User: The target is streptothricin hydrolase.

Target sequence: MEKKALLIIDVQVGMFIDDFPVHNGKQLLENIKQLISKARTTNTPIFFIQHNEPAGQQLEYGSKDWEIHPELLPSEVDMIIHKTTPDSFYNTPLEEELKKHSINQLVLTGIQTDLCVDTTTRRAFSMNYGLTLVSDAHSTYDSGDLIAQQIINHHNQVLSFFANTKKTSEIEF

Starting minibinder: QKINTNLNERMLKIAKKVAKRYEEALEEGYKKEEAVLKLPYVERRFHIDLLERYLALKEKEANQ

Folding the sequences together gives this model.
């Protein structure tokens, strides 16, 4: 029996700062809000992955930039998983909590397409989770000579070997 | 050892924004090593590289 969870990776205030905003950030937030609404309608568990940096850095625990983006309106029943590497499972309680809720399917969203989303997708595949990557609910930044949209398009293609790829409008919980 | 100061138009735009954030941290009293840690988490290594290249370019221009 499929039991799904929505994973929202690193959608934190610091990713949307005016000088260095994530690519297409307004649409990203709108898509993730739609996914949250869909998940709540079916009481599907929602996991917010929140990246912590050491003291003195932008995303240090408790800083404004570290906060989960307020438009997502985390609820008391949602799980918040703190991580310090791109791998949402590494040295975190994520797998323990997923097992506790009998989750075997992950619906993946968040930031960055080519770092934390990529890493977590591949790790979860190797751990035998069924995966859906929401093709219009992850994003990133320009990286060297690559522009963000090229990175997103490329990863939607490559990560389809590990996950079903669906648009926000096609997601059902 | 030699810093590459060739920056295309897109990279120069980013470098100027990074330099502004870095300079603001310096104005707040942070040391150079601390100021680079105030740069955004995302793409920090790329932004530090651009900052170094931009500062080297400005030093080169000032010495001409």
């Amino acid at each position: 029996m499929e039991k799904k969870a929505l994973l929202i990776i690193d959608v934190q205030v610091g990713m949307f700062i005016d000088d260095f905003p994530v690519h297409n950030g307004k649409q990203l937030l709108e898509n993730i809000k739609q996914l949250i609404s869909k998940a709540r309608t079916t009481n599907t568990p929602i996991f917010f992955i929140q990246h912590n940096e050491p003291a003195g850095q932008q995303l240090e625990y408790g800083s404004k930039d570290w906060e989960i983006h307020p438009e997502l309106l985390p609820s008391e029943v949602d799980m918040i998983i703190h991580k310090t590497t791109p791998d949402s499972f590494y040295n975190t309680p994520l797998e323990e909590e997923l097992k506790k809720h009998s989750i075997n399917q992950l619906v993946l969203t968040g930031i960055q397409t080519d770092l934390c989303v990529d890493t977590t997708t591949r790790r979860a595949f190797s751990m035998n989770y069924g995966l859906t990557l929401v093709s219009d609910a992850h994003s990133t930044y320009d990286s060297g000579d690559l522009i963000a949209q090229q990175i997103i398009n490329h990863h939607n293609q490559v990560l389809s070997f590990f996950a079903n790829t669906k648009k926000t409008s096609e997601i059902e919980f | 050892q030699k810093i590459n100061t060739n920056l295309n138009e897109r990279m120069l735009k980013i470098a100027k924004k990074v330099a502004k954030r870095y300079e603001e941290a310096l104005e707040e009293g942070y040391k150079k090593e601390e100021a680079v840690l105030k740069l955004p988490y995302v793409e920090r290594r790329f932004h530090i590289d651009l900052l170094e290249r931009y500062l080297a370019l400005k030093e080169k221009e000032a010495n001409q």

All structures and binding effects here are predicted, not measured. What does p.Val18Trp do to the binder?

Advisor: Predicted affinity falls. Binder Val18, in helix 1, rests against target Phe20, whereas the tryptophan variant cannot be placed reliably on the target. The large ring may not fit, though that is only an inference. The starting design remains the incumbent.

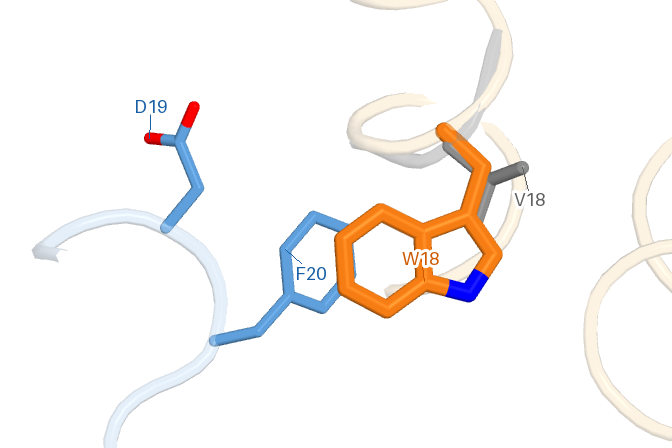
The p.Val18Trp variant overlaid on the earlier pose, with the old side chain gray, the new one orange, and target Asp19 and Phe20 blue. Here and below, any dashes link polar atoms that lie close in one sampled model; only those that persist from model to model count as bonds in the text.

User: What about p.Glu43Ala/p.Arg45Val?

Advisor: The pair is favored by the calculation and becomes the incumbent. In binder helix 3, Glu43 hydrogen-bonds to target Gln112 and Ser143 but lies near the like-charged Asp114; alanine only grazes target Phe20. Binder Arg45 has no stable partner, while valine lightly touches target Gln112 and Leu115. Relief of repulsion and a better nonpolar fit are both plausible, but neither change can be credited alone.

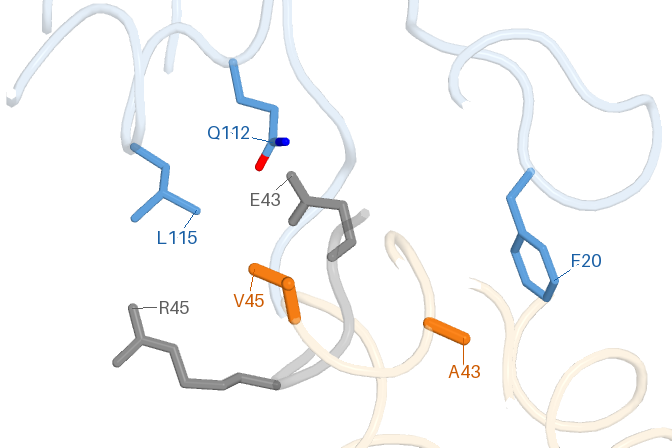
The p.Glu43Ala/p.Arg45Val changes near target Phe20, Gln112 and Leu115, with the old binder overlaid on the new pose.

User: On that background, how does p.Phe46Asp fare?

Advisor: Predicted affinity rises, and the change is carried forward. In the incumbent, binder Phe46 lies against target Gln112, Asp114 and Tyr141. Aspartate instead hydrogen-bonds to Gln112, and binder Val45 settles onto target Leu115. These gains apparently outweigh the cost of placing a negative charge near target Asp114.

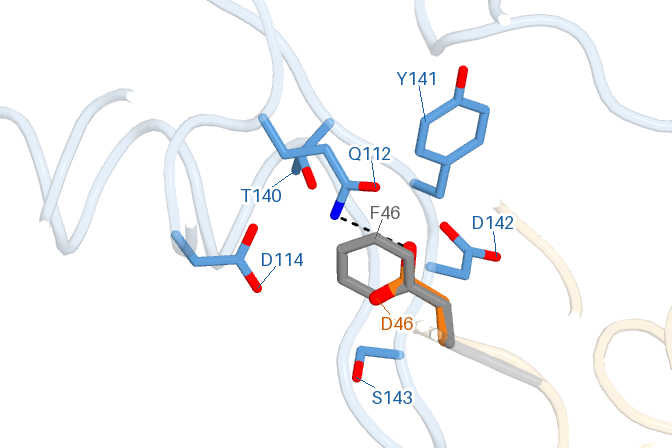
The p.Phe46Asp change with target Gln112, Asp114 and Thr140 through Ser143.

User: What happens with p.Tyr41Ser?

Advisor: It ranks far lower, so tyrosine stays. Binder Tyr41, in helix 3, fits against target Met15, His51, Glu53 and Leu59, while its backbone hydrogen-bonds to Gln58. Serine keeps the backbone bond and adds hydrogen bonds to target Glu53 and Gln58, but gives up the packing. Binder Arg44 also loses its salt bridge to target Glu53. A small polar group probably cannot replace a side chain that fills this site.

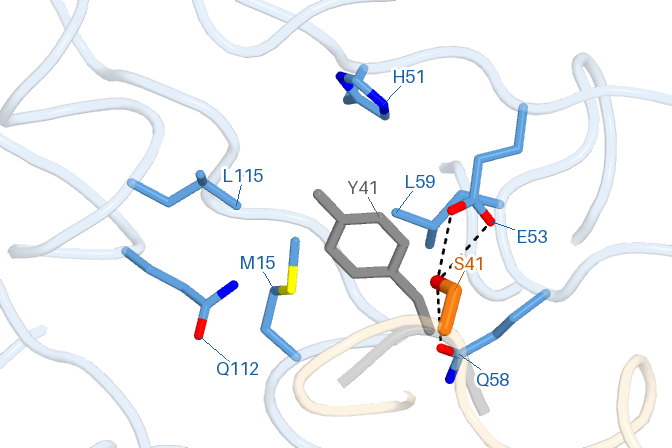
The p.Tyr41Ser change among target Met15, His51, Glu53, Gln58 and Leu59.

User: And p.Arg21Tyr?

Advisor: This is predicted to be beneficial and joins the incumbent. Binder Arg21, in helix 1, forms a salt bridge with target Asp19. Tyrosine trades that for a hydrogen bond to the same residue and lies against both Asp19 and Phe20. Binder Ala43 also closes in on target Phe20. A ring bearing a hydroxyl seems well suited to an acid beside an aromatic residue.

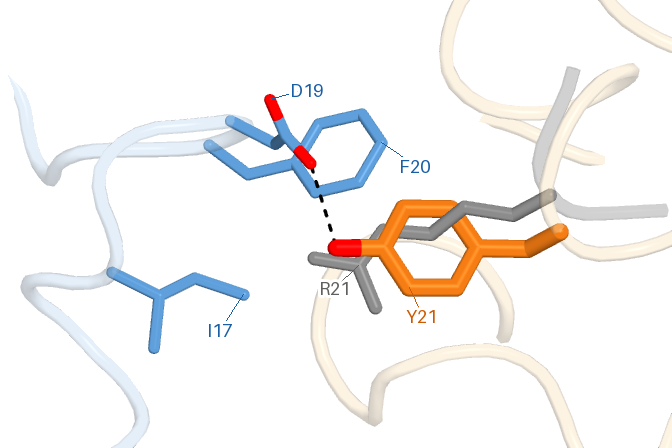
The p.Arg21Tyr change beside target Ile17, Asp19 and Phe20.

User: How does p.Lys38Gln compare?

Advisor: It is predicted to be neutral, and the incumbent keeps lysine. Binder Lys38, in helix 2, hydrogen-bonds to the backbone of target Gly56, which glutamine only brushes. That bond may contribute little, as is common for flexible polar groups that can bond to water instead.

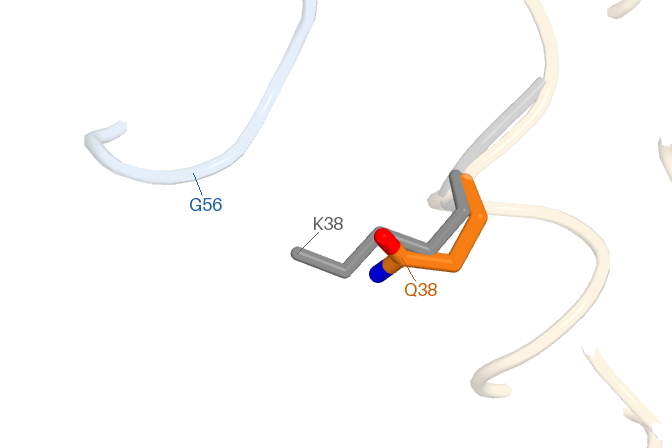
The p.Lys38Gln change next to target Gly56.

User: What does the round with p.Lys17Trp show?

Advisor: Predicted affinity falls sharply, and the change is dropped. Binder Lys17, in helix 1, hydrogen-bonds to the backbone of target Asp19 and runs alongside Asp19 and Phe20. Tryptophan still bonds to Asp19, touches both residues and also reaches target Ile17. However, binder Tyr21 loses its packing against target Asp19, binder Pro40 leaves target Ile17, and binder Lys38 loses its hydrogen bond. The bulky ring may gain its contacts at the expense of others.

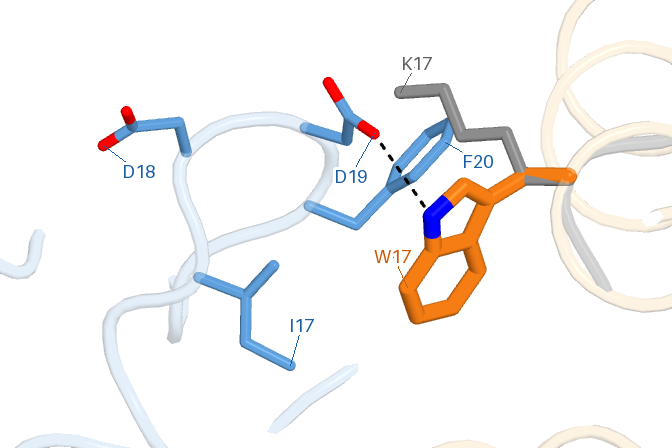
The p.Lys17Trp change with target Ile17, Asp18, Asp19 and Phe20.

User: What about p.Ile14Met/p.Ala43Trp?

Advisor: Together they are strongly disfavored by the calculation, so neither is kept. Binder Ile14, in helix 1, skims target Phe20 and Asp142, while methionine finds no lasting contact. Tryptophan meets target Phe20 as alanine does, but binder Val18 loses that ring, and binder Met11 and Lys17 lose packing against target Asp145 and Asp19, respectively. Crowding around Phe20 is plausible, although this round cannot separate the changes.

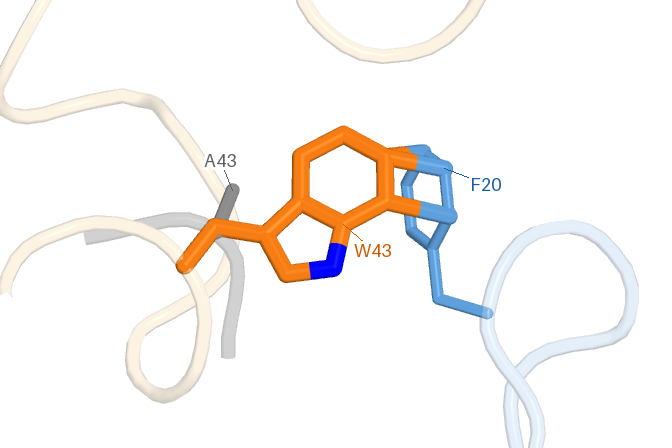
The p.Ala43Trp change beside target Phe20.

User: How does p.Arg44Met do?

Advisor: It ranks lower than the incumbent. Binder Arg44, in helix 3, makes a salt bridge with target Glu53 and both hydrogen-bonds to and leans on target Gln57. Methionine has only marginal contact with either. It offers length without charge or hydrogen-bond donors, which likely explains the loss.

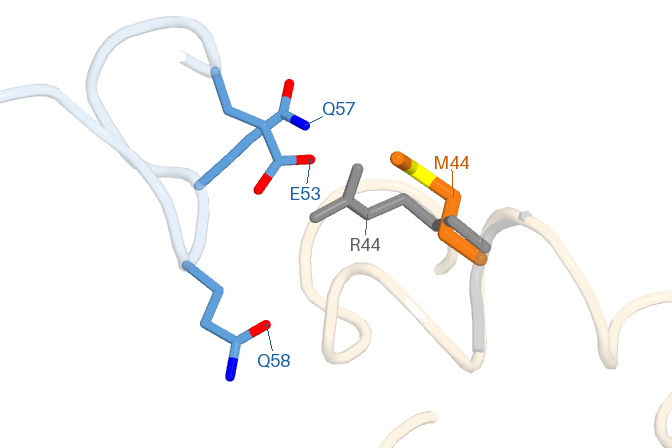
The p.Arg44Met change near target Glu53, Gln57 and Gln58.

User: And p.Arg44His at the same position?

Advisor: Predicted affinity falls steeply, so arginine stays. Histidine loses arginine's salt bridge and hydrogen bond, retaining only a light touch on target Gln57. Binder Val45 leaves target Leu115, as it does with methionine, and binder Asp46 also loses its bond to target Gln112. Shorter and mostly uncharged, histidine appears unable to engage target Glu53.

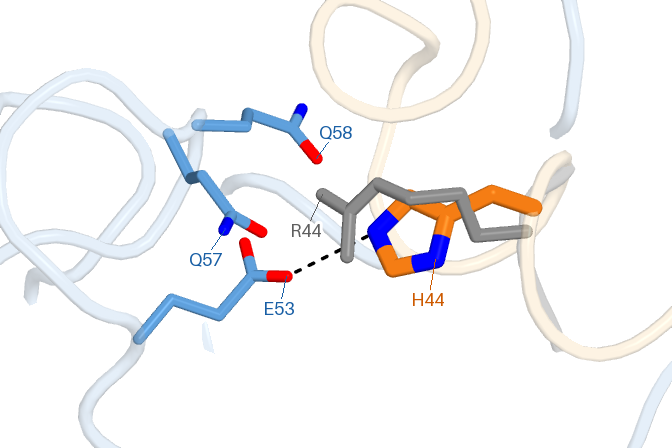
The p.Arg44His change with target Glu53, Gln57 and Gln58.

User: What is the effect of p.His47Leu?

Advisor: It is predicted to be strongly deleterious and is not adopted. Both side chains sit against target Phe20 from binder helix 3, so the local contact does not explain the result. Contacts shift both ways elsewhere: binder Lys17 loses its bond to the backbone of target Asp19, for example, while binder Tyr41 gains one to target His51.

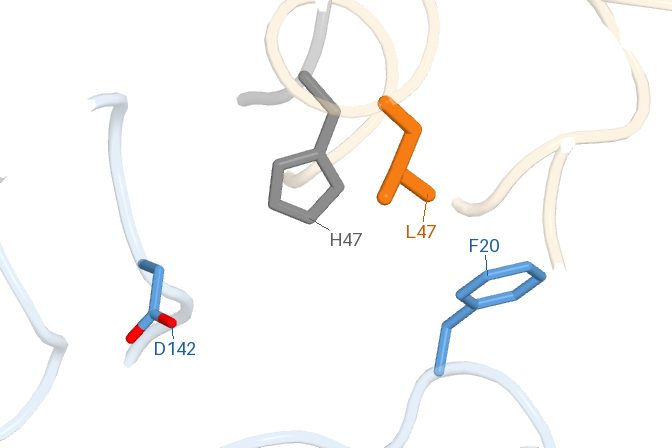
The p.His47Leu change near target Phe20 and Asp142.

User: Where does p.Tyr41Arg rank?

Advisor: About level with the incumbent, which retains tyrosine. Arginine preserves the packing against target His51, Glu53 and Leu59 and the backbone bond to Gln58. It gives up target Met15 but adds a hydrogen bond to His51 and a salt bridge with Glu53. Alongside the serine result, this suggests that the site needs reach and packing more than an aromatic ring.

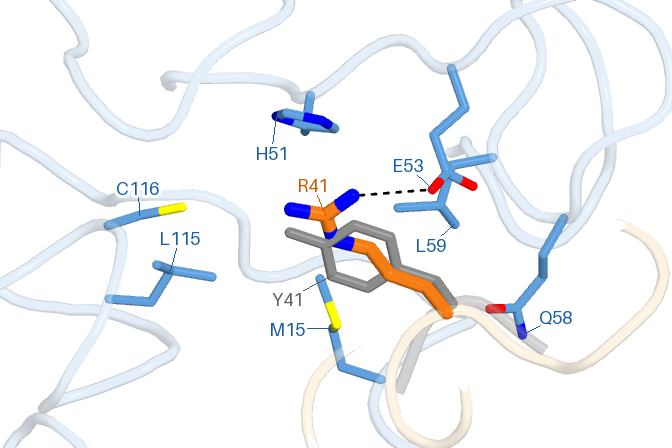
The p.Tyr41Arg change among target Met15, His51, Glu53, Gln58 and Leu59.

User: What comes of p.Pro40Ile/p.Arg44Tyr?

Advisor: The pair ranks far lower, and the incumbent stands. Binder Pro40, in the loop before helix 3, nestles against target Ile17 and Phe20, while binder Arg44 engages target Glu53 and Gln57. The variant has no trustworthy bound arrangement, so its contacts are unknown. A cost from losing arginine would fit the earlier rounds, but the share due to replacing proline is unresolved.

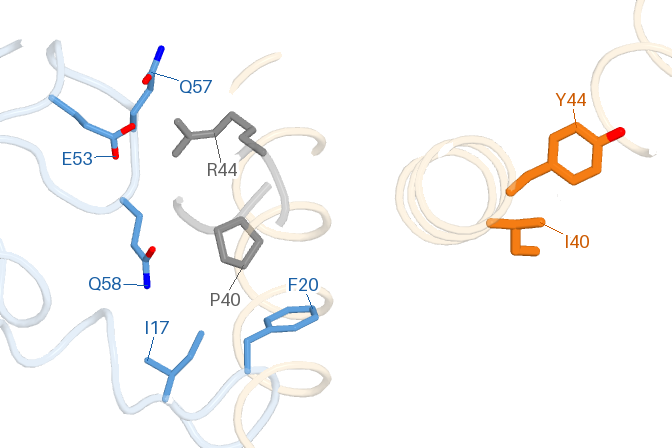
The p.Pro40Ile/p.Arg44Tyr variant overlaid on the earlier pose, with target Ile17, Phe20, Glu53, Gln57 and Gln58.

User: How about p.Val45Asp?

Advisor: The calculation strongly disfavors it, and valine remains. Binder Val45 rests on target Leu115; aspartate exchanges that contact for a hydrogen bond to target Gln112. The bond probably cannot repay the cost of putting a charge beside a nonpolar side chain and next to binder Asp46.

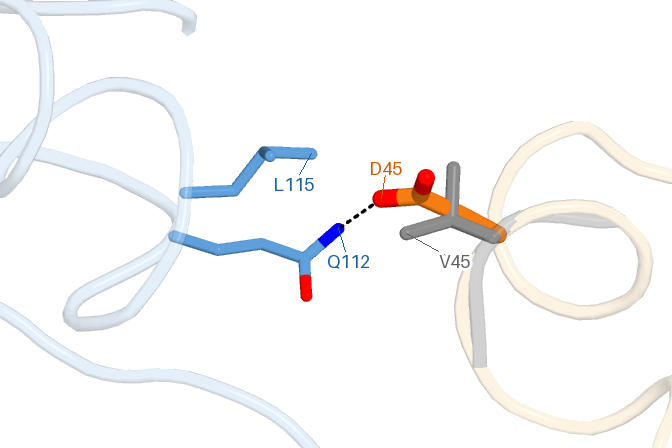
The p.Val45Asp change beside target Gln112 and Leu115.

User: What does p.Val18Leu do?

Advisor: Predicted affinity falls a long way, leaving the incumbent in place. Leucine contacts target Phe20 just as valine does, but binder Ala43 loses its contact with that ring. Since tryptophan is also disfavored here, space may be limited, though the contacts hardly explain so large a drop.

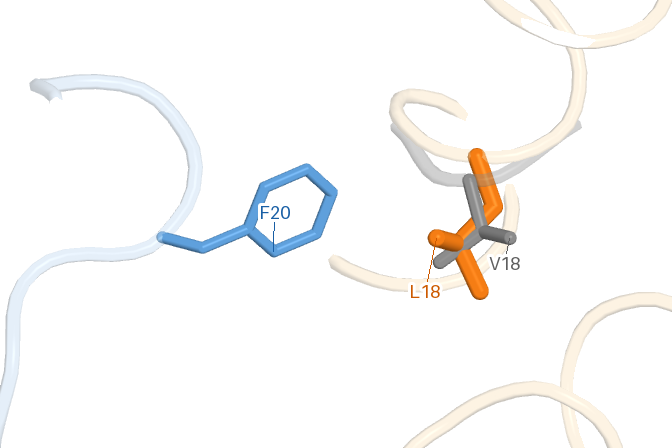
The p.Val18Leu change next to target Phe20.

User: And p.Asp46Leu?

Advisor: That change is predicted to be deleterious, so aspartate is retained. Leucine lies against target Tyr141 but loses the hydrogen bond to target Gln112, and binder Val45 comes away from target Leu115. Both phenylalanine and leucine rank below aspartate, suggesting that a small polar partner for Gln112 suits this position better than nonpolar bulk.

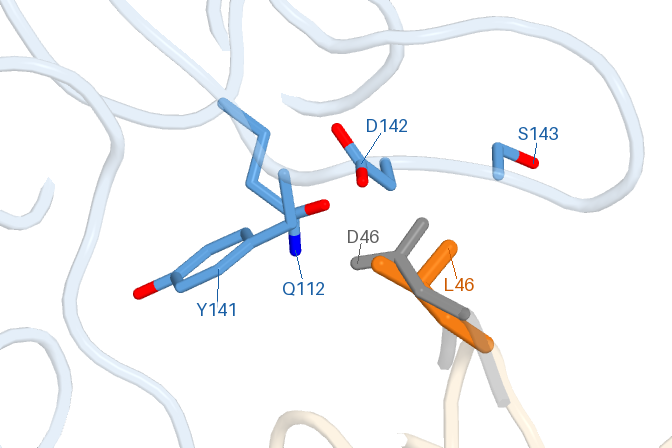
The p.Asp46Leu change with target Gln112, Tyr141, Asp142 and Ser143.

User: Which design ranks highest overall?

Advisor: The incumbent carrying p.Arg21Tyr/p.Glu43Ala/p.Arg45Val/p.Phe46Asp. It ranks far higher than the start, and its interface is predicted with confidence.

Its sequence is: QKINTNLNERMLKIAKKVAKYYEEALEEGYKKEEAVLKLPYVARVDHIDLLERYLALKEKEANQ

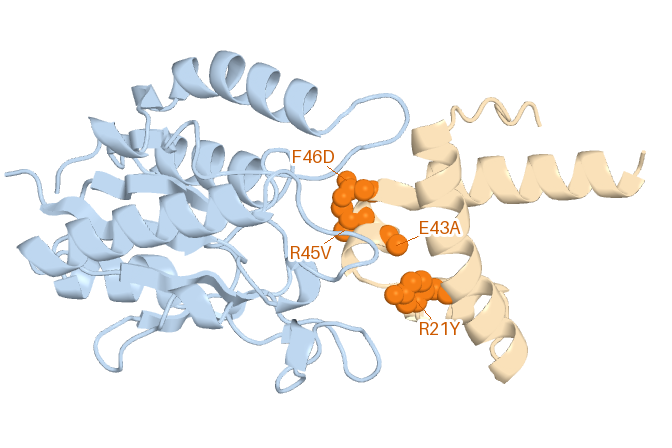
The final complex, with the target pale blue, the binder pale orange and side chains that differ from the start as orange spheres.

User: What does this target want from a binder?

Advisor: The predictions favor a close fit around target Phe20, supplied by binder Lys17, Val18, Tyr21, Pro40, Val42, Ala43 and His47, with Lys17 and Tyr21 also hydrogen-bonding to target Asp19. Near target Glu53, they favor a large side chain with a polar tip at binder position 41, either tyrosine or arginine, and a salt-bridging arginine at 44. Binder position 45 does best with nonpolar valine against target Leu115, and 46 with aspartate bonded to target Gln112. Binder position 38 tolerates glutamine.

In the binder, the calculations argue against tryptophan at 17, larger residues at 18, serine at 41, methionine or histidine at 44, aspartate at 45, nonpolar bulk at 46 and leucine at 47. Keeping 43 small and uncharged looks preferable, though that evidence comes only from paired changes. A new hydrogen bond is not predicted to be enough when it costs the packing at binder position 41 or 45.